The target was the CopG protein from Cyanobacteriota.

Target sequence: MTKARLIKKSTAMATMTIISSIAFSFNIPSYAHENHENHENKAITASVWDKSTVNYNGSKKITVYSSPSCGCCGQWISHMKKHGFEVTDIKTDDIEAIKRKNNLPPELASCHTAIINGYVMEGHIPANDIKRFLSQKPSNLKGLAVAGMPIGSPGMESDKIKQPFSVLSFNNKGNITVFNQYKNY

Starting minibinder sequence: MLSEEEIRAIALDATSAAFNEGLLFLRKKFGYNNSEKYEEFMRILIEGSYKIIRDGDYDEMERKLKEFLGDESAEKIMKAVREVAEILLS

Co-folded model of the target and the binder:
């Protein structure tokens, strides 16, 4: 009588765990306090990016497209959620197509591309800049970008390195202007 | 005595350094329409950076980058990775 009840629960959990290679686990057991970097971070200090300094009363529904390989996108998604954004997270093997379809200037590319209210939000943009931009409802701009993955930006926090970076705006013609700059933060 | 979470955090910063240095080389070689090459690039960076921080193994990542992007591009990327890793591990 070989009742190896093998299975069940682990099978379902395995599906949830695939999420771990997929992203996780919303089931937040005590062990899975991977609810953020902040759960296993040695630095218990809150990120400088967590302070909300801008009110925004419009829709906060944002869709984030990222490569399955990109681990830093989850940390940026967590940053956005702390500022009250409702995130839909879509993993895609064709992130370059998403960027092209949205007319992103190539020099502005980062590891993830987000869409909110018809605007493109490329990379590790501080949520306060996104809120300020959306409050302006610019009719002639396509979105904001932080090029690359600057160490120290939201979702890229580091105890030892804080690279300067700019938040850039762009339009459908590929014109780029400075929206904000972070040099000492 | 780094924890697994510390290793992953430092490796993410090393991946960032490699991405910031190398994305232009990737696009120069393969263009902007090659998602397969983009994903291969990201795998090389993420896996390689993790092994550098966990094991000190710089050689595997450099070999893969040389094969993928050529010697000059790989050496520039590895220089950026070493600089970040040395600061963070010091």
């Amino acid at each position: 009588m070989t009742k190896a009840r093998l299975i069940k629960k682990s099978t379902a959990m395995a599906t949830m765990t695939i999420i771990s290679s997929i992203a996780f686990s919303f089931n937040i057991p005590s062990y899975a306090h991977e609810n953020h970097e902040n759960h296993e971070n040695k630095a218990i200090t809150a990120s400088v990016w967590d302070k909300s300094t801008v009110n925004y009363n419009g829709s906060k529904k944002i869709t984030v497209y990222s490569s399955p390989s990109c681990g830093c996108c989850g940390q940026w998604i967590s940053h956005m959620k702390k500022h009250g954004f409702e995130v839909t997270d879509i993993k895609t093997d064709d992130i370059e197509a998403i960027k092209r379809k949205n007319n992103l200037p190539p020099e502005l590319a980062s590891c993830h591309t987000a869409i909110i209210n018809g605007y493109v939000m490329e990379g590790h943009i501080p949520a306060n800049d996104i809120k300020r931009f959306l409050s302006q409802k610019p009719s002639n701009l396509k979105g904001l970008a932080v090029a690359g993955m600057p160490i120290g930006s939201p979702g890229m926090e580091s105890d030892k390195i804080k690279q300067p970076f700019s938040v850039l705006s762009f339009n459908n013609k590929g014109n780029i202007t400075v929206f904000n700059q972070y040099k000492n933060y | 005595m780094l924890s697994e979470e510390e290793i992953r955090a430092i490796a993410l910063d090393a991946t960032s350094a490699a991405f910031n240095e190398g994305l232009l080389f990737l696009r120069k070689k393969f263009g902007y329409n090659n998602s397969e090459k983009y994903e291969e690039f990201m795998r090389i960076l993420i896996e390689g950076s993790y092994k550098i921080i966990r094991d000190g193994d710089y050689d595997e990542m450099e070999r893969k980058l040389k094969e993928f992007l050529g010697d000059e591009s790989a050496e520039k990327i590895m220089k950026a990775v070493r600089e970040v890793a040395e600061i963070l591990l010091s």

All structures and effects on binding described here were computed, and none was measured.

## Variant 1: Val84 to Leu

Binder Val84, in helix 4, rested against target Ile151 and Ile161. With Leu in its place, the modelled interface deteriorated sharply, and no reliable bound arrangement emerged. Leucine is also hydrophobic, so its extra length probably did not fit beside these isoleucines. The starting design remained the running best.

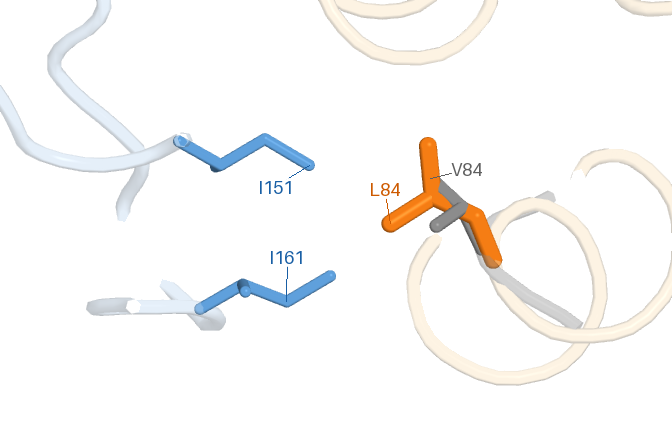
Val84 to Leu, overlaid on the earlier pose, with the old side chain gray, the new one orange, and target Ile151 and Ile161 blue. In every panel, a dashed line is a polar contact in that particular model; a bond that most other predictions lack is treated as absent in the text.

## Variant 2: Ser90 to Gln

The binder's terminal Ser90 made a backbone hydrogen bond to target Lys160. Substituting Gln left predicted binding essentially unchanged, and it was not kept. The binder shifted and Gln90 only grazed Lys160, suggesting that the terminal bond contributed little.

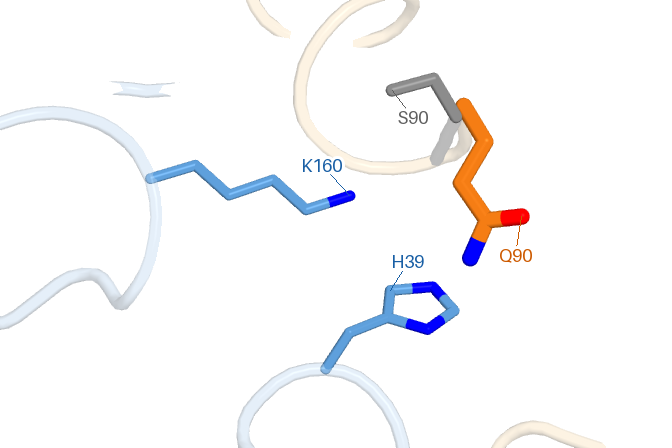
Ser90 to Gln near target His39 and Lys160, with the old binder overlaid on the new pose.

## Variant 3: Phe19 to Tyr, Tyr38 to Ala, Ile87 to Glu

Binder Phe19 (helix 1) lay against target Ser110, Gly148 and Met149. Binder Tyr38 (helix 2) contacted target Ile95 and Glu96, and binder Ile87 (helix 4) met target Lys160 and Ile161. The variant was expected to be a weaker binder and was set aside.

In a shifted pose, Tyr19 and Glu87 kept the old packing and added hydrogen bonds involving backbone atoms. Ala38, however, scarcely reached Glu96, and binder Ser35 lost its packing against target Asp94. Removal of the Tyr38 ring was a plausible cause, although it was not tested alone.

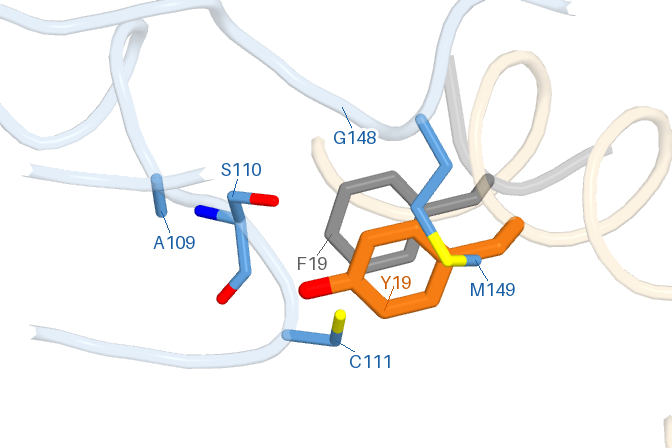
Phe19 to Tyr among target Ser110, Cys111, Gly148 and Met149.

## Variant 4: Ser16 to Met, Arg27 to His, Ser90 to Tyr

In binder helix 1, Ser16 touched target Met149 and hydrogen-bonded to its backbone, while Arg27 formed a salt bridge with target Glu96 and a hydrogen bond to the target Pro106 backbone. Binder Ser90 bonded to target Lys160. Together, the substitutions were predicted to diminish binding greatly and were dropped. The binder could not be placed with confidence. Crowding at position 16 or a shorter reach at position 27 could each have contributed.

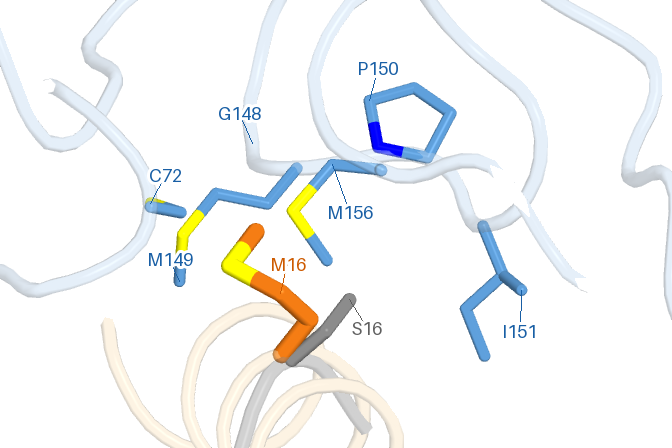
Ser16 to Met, overlaid on the earlier pose, near target Cys72, Met149, Ile151 and Met156.

## Variant 5: Phe19 to Leu, Arg43 to Ser, Ile46 to Tyr

Binder Phe19 covered target Ser110, Gly148 and Met149. In binder helix 2, Ile46 leaned on target Ser69, which Arg43 only brushed. This combination was expected to hurt severely, so the running best stood. No dependable complex was obtained. Loss of the flat ring at position 19 and added bulk at position 46 were both possible causes, but their effects could not be separated.

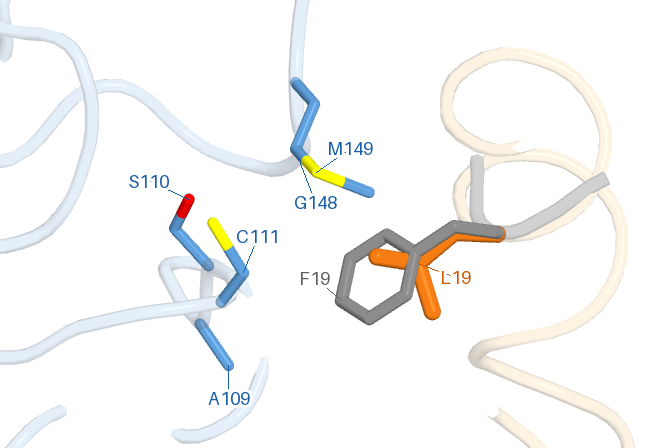
Phe19 to Leu, overlaid on the earlier pose, beside target Ser110, Gly148 and Met149.

## Variant 6: Arg27 to Met

Binder Arg27, which bonded to target Glu96 and the Pro106 backbone, was replaced on its own. The Met variant was expected to be a far weaker binder and was discarded. It had no well-defined bound position. Methionine is long but cannot donate a side-chain hydrogen bond, so it probably left the acidic Glu96 without a partner.

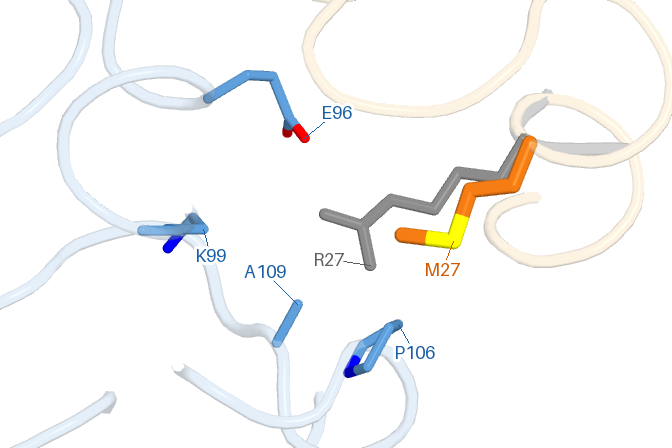
Arg27 to Met, overlaid on the earlier pose, with target Glu96, Lys99, Pro106 and Ala109.

## Variant 7: Ser35 to Lys

Binder Ser35, in helix 2, sat against target Asp94 and hydrogen-bonded to it. Lys was predicted to diminish binding sharply and was not retained. The docking became uncertain. Although lysine complements the charge of aspartate, this close approach may have had room only for a short side chain.

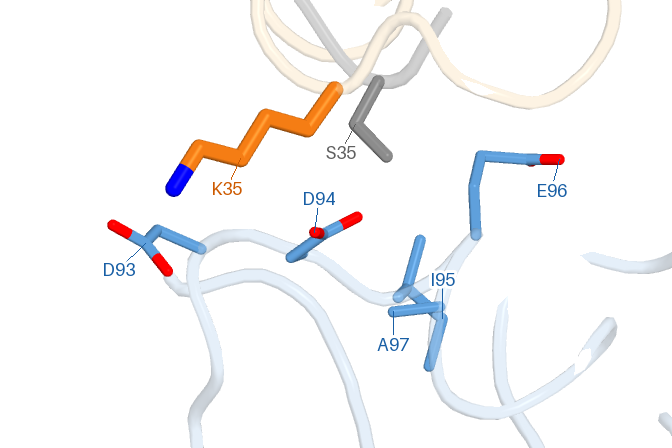
Ser35 to Lys beside the target segment from Asp93 to Ala97.

## Variant 8: Ser16 to Leu

Binder Ser16 nestled against target Met149 and bonded to its backbone. The modelled interface deteriorated greatly with Leu, so Ser stayed. No convincing pose remained. Leucine both removed the hydroxyl and added bulk, and the bulk may have kept helix 1 from lying close to the target loop.

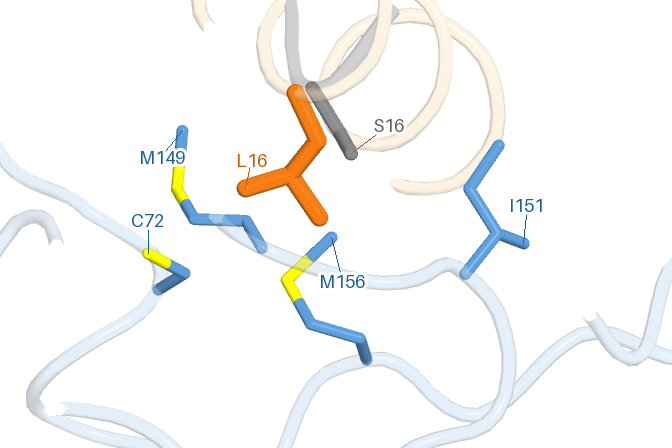
Ser16 to Leu, overlaid on the earlier pose, near target Cys72, Met149, Ile151 and Met156.

## Variant 9: Met42 to His

Binder Met42, in helix 2, made only marginal contact with target Ser69. His at this position was expected to hurt badly and was rejected. The complex could no longer be modelled reliably. The original contact did not explain so large an effect; one possibility was that methionine supported the binder's own helix packing.

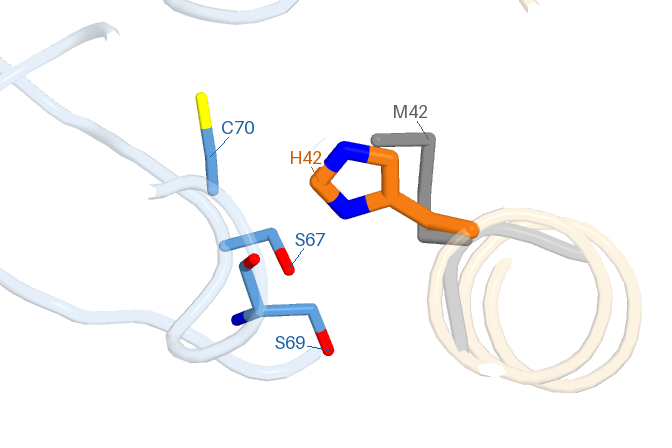
Met42 to His, overlaid on the earlier pose, near target Ser67, Ser69 and Cys70.

## Variant 10: Asn33 to Asp

Asn33, in a binder loop, touched target Arg100 and hydrogen-bonded to it. The Asp variant was expected to bind about as well as the running best and was not adopted. Asp33 kept the packing and formed a salt bridge with Arg100. The cost of drawing charged groups out of water may have offset their attraction.

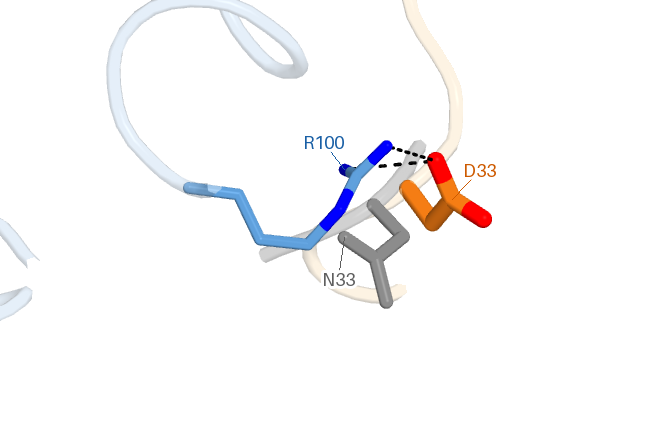
Asn33 to Asp next to target Arg100.

## Variant 11: Leu12 to Arg

Binder Leu12, in helix 1, made nonpolar contact with target Cys72 and Met156. Arg was predicted to boost binding, and this variant became the running best. In an adjusted pose, Arg12 still lay along Met156 and also hydrogen-bonded to target Gln75 and the target Glu157 backbone. Its aliphatic stem probably did part of leucine's job while its tip reached polar groups beyond.

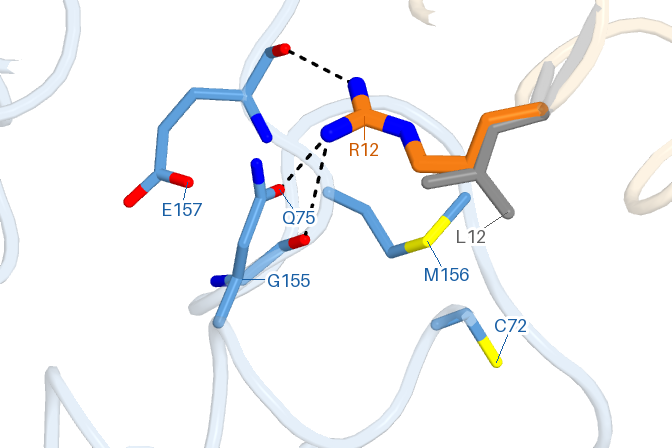
Leu12 to Arg among target Cys72, Gln75, Met156 and Glu157, with the old binder overlaid on the new pose.

## Variant 12: Arg27 to Tyr

In the design carrying Arg12, binder Arg27 still paired with target Glu96 and bonded to the target Pro106 backbone. With Tyr, the modelled interface improved greatly, and the substitution was carried forward.

Tyr27 hydrogen-bonded to Glu96 and pressed against both Glu96 and Pro106. As the binder resettled, its Phe19 reached target Cys111, its Leu24 met target Glu107, and its Asn34 backbone bonded to Glu96, although its Ser35 lost the hydrogen bond to target Asp94. Tyrosine appeared to combine the donor that methionine lacked with a ring suited to lying on proline.

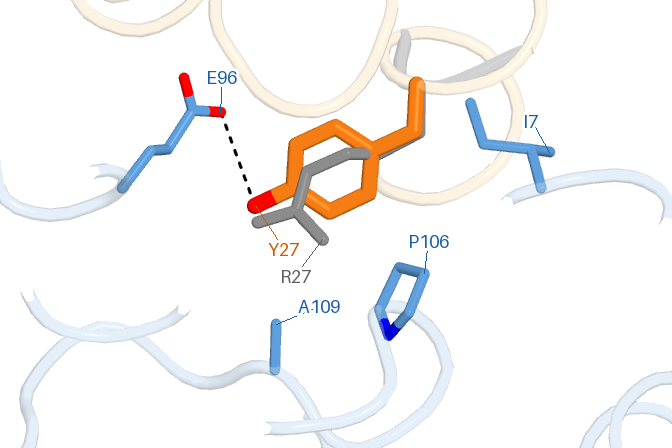
Arg27 to Tyr near target Glu96, Pro106 and Ala109, with the old binder overlaid on the new pose.

## Variant 13: Ile10 to Tyr, Asn33 to Gly, Glu39 to Asn

Binder Ile10 (helix 1) had no consistent target contact, binder Asn33 rested on target Arg100, and binder Glu39 (helix 2) hydrogen-bonded to target Ser67. The variant was expected to be a stronger binder, and all three substitutions joined the running best.

Tyr10 lightly touched target Lys160, Gly33 skimmed target Glu96 and Arg100, and Asn39 bonded to the target Asp93 backbone. The pose moved, bringing binder Tyr32 against target Leu104 and letting binder Ser35 bond to target Asp94 and the Glu96 backbone. The recently gained Leu24 and Asn34 contacts disappeared, as did the packing of binder Leu88 against Lys160. Glycine may have relaxed the loop, or Asn39 may have eased repulsion near the target's acidic stretch, but no substitution could be credited individually.

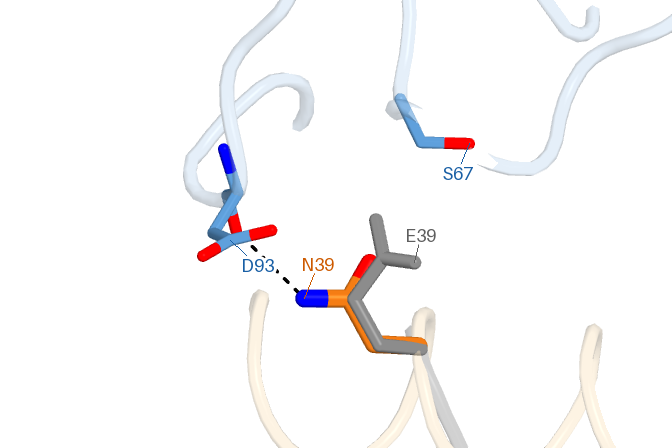
Glu39 to Asn near target Ser67 and Asp93, with the old binder overlaid on the new pose.

## Variant 14: Tyr27 to Lys

Binder Tyr27 now contacted target Glu96, Pro106 and Ala109, with a hydrogen bond to Glu96. Lys was expected to hurt, so Tyr was kept. In a shifted pose, Lys27 formed a salt bridge with Glu96 and touched Pro106, but no longer packed against Glu96 or Ala109. Binder Tyr32 left target Leu104, while binder Leu24 regained target Glu107. A charge pair apparently could not replace the ring's broader packing.

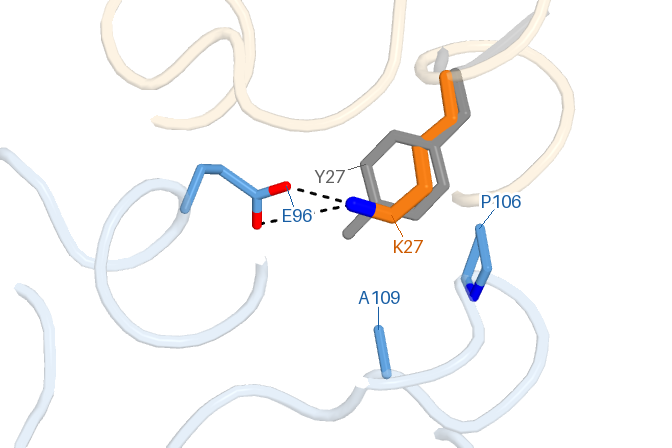
Tyr27 to Lys beside target Glu96, Pro106 and Ala109, with the old binder overlaid on the new pose.

## Variant 15: Arg12 to Lys, Ser16 to Ala, Phe19 to Tyr

Binder Arg12 engaged target Cys72, Gln75, Met156 and Glu157. Binder Ser16 bonded to the target Met149 backbone, and binder Phe19 lay across target Ser110, Cys111, Gly148 and Met149. The modelled interface neither improved nor deteriorated appreciably, and the running best was retained.

The pose shifted, and Lys12 kept only Gln75 and Met156. Ala16 lost the hydrogen bond but fitted against Met149 and target Ile151, while Tyr19 bonded to the Ser110 and Cys111 backbones. Gains and losses may have cancelled. Given the result with Leu, the tolerance of Ala suggested that small size mattered more than the hydroxyl at position 16.

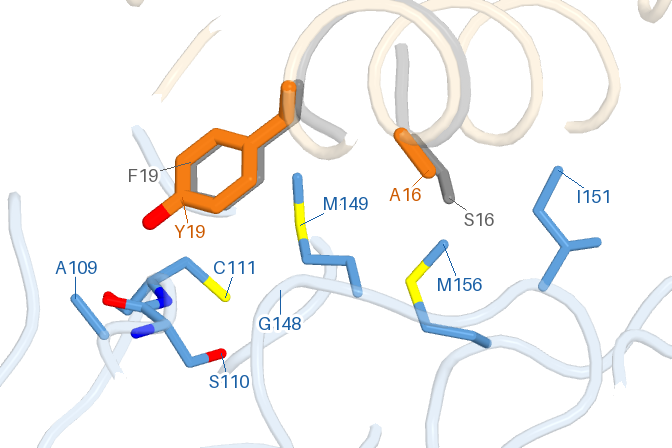
Phe19 to Tyr and Ser16 to Ala among target Ser110, Cys111, Met149 and Ile151.

## Final design

The best design overall was variant 13, which was expected to be a far stronger binder than the start. It carried Ile10 to Tyr, Leu12 to Arg, Arg27 to Tyr, Asn33 to Gly and Glu39 to Asn.

Final sequence: MLSEEEIRAYARDATSAAFNEGLLFLYKKFGYGNSEKYNEFMRILIEGSYKIIRDGDYDEMERKLKEFLGDESAEKIMKAVREVAEILLS

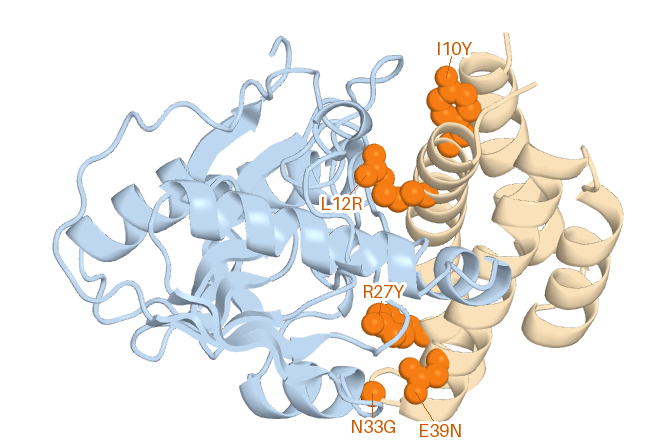
The final complex, with the target pale blue, the binder pale orange and side chains that differ from the start as orange spheres.

The predictions favored a binder anchored by helix 1. Position 27 did best with an aromatic hydrogen-bond donor facing target Glu96 and Pro106, and position 12 with a long, basic side chain spanning target Met156 and Gln75. Between them, a small residue at 16, an aromatic ring at 19 and the unvaried Asn20 met the target loop around Met149, although position 19 was changed only in combinations.

On either side, the predictions favored a short polar residue at binder position 35 against target Asp94, and a compact hydrophobe at 84 against target Ile151 and Ile161. Binder Gly33, Tyr38 and Asn39 had support only from combined substitutions. The changes to avoid were added bulk at positions 16, 35 and 84, His in place of Met42, and loss of either the donor or the ring at position 27.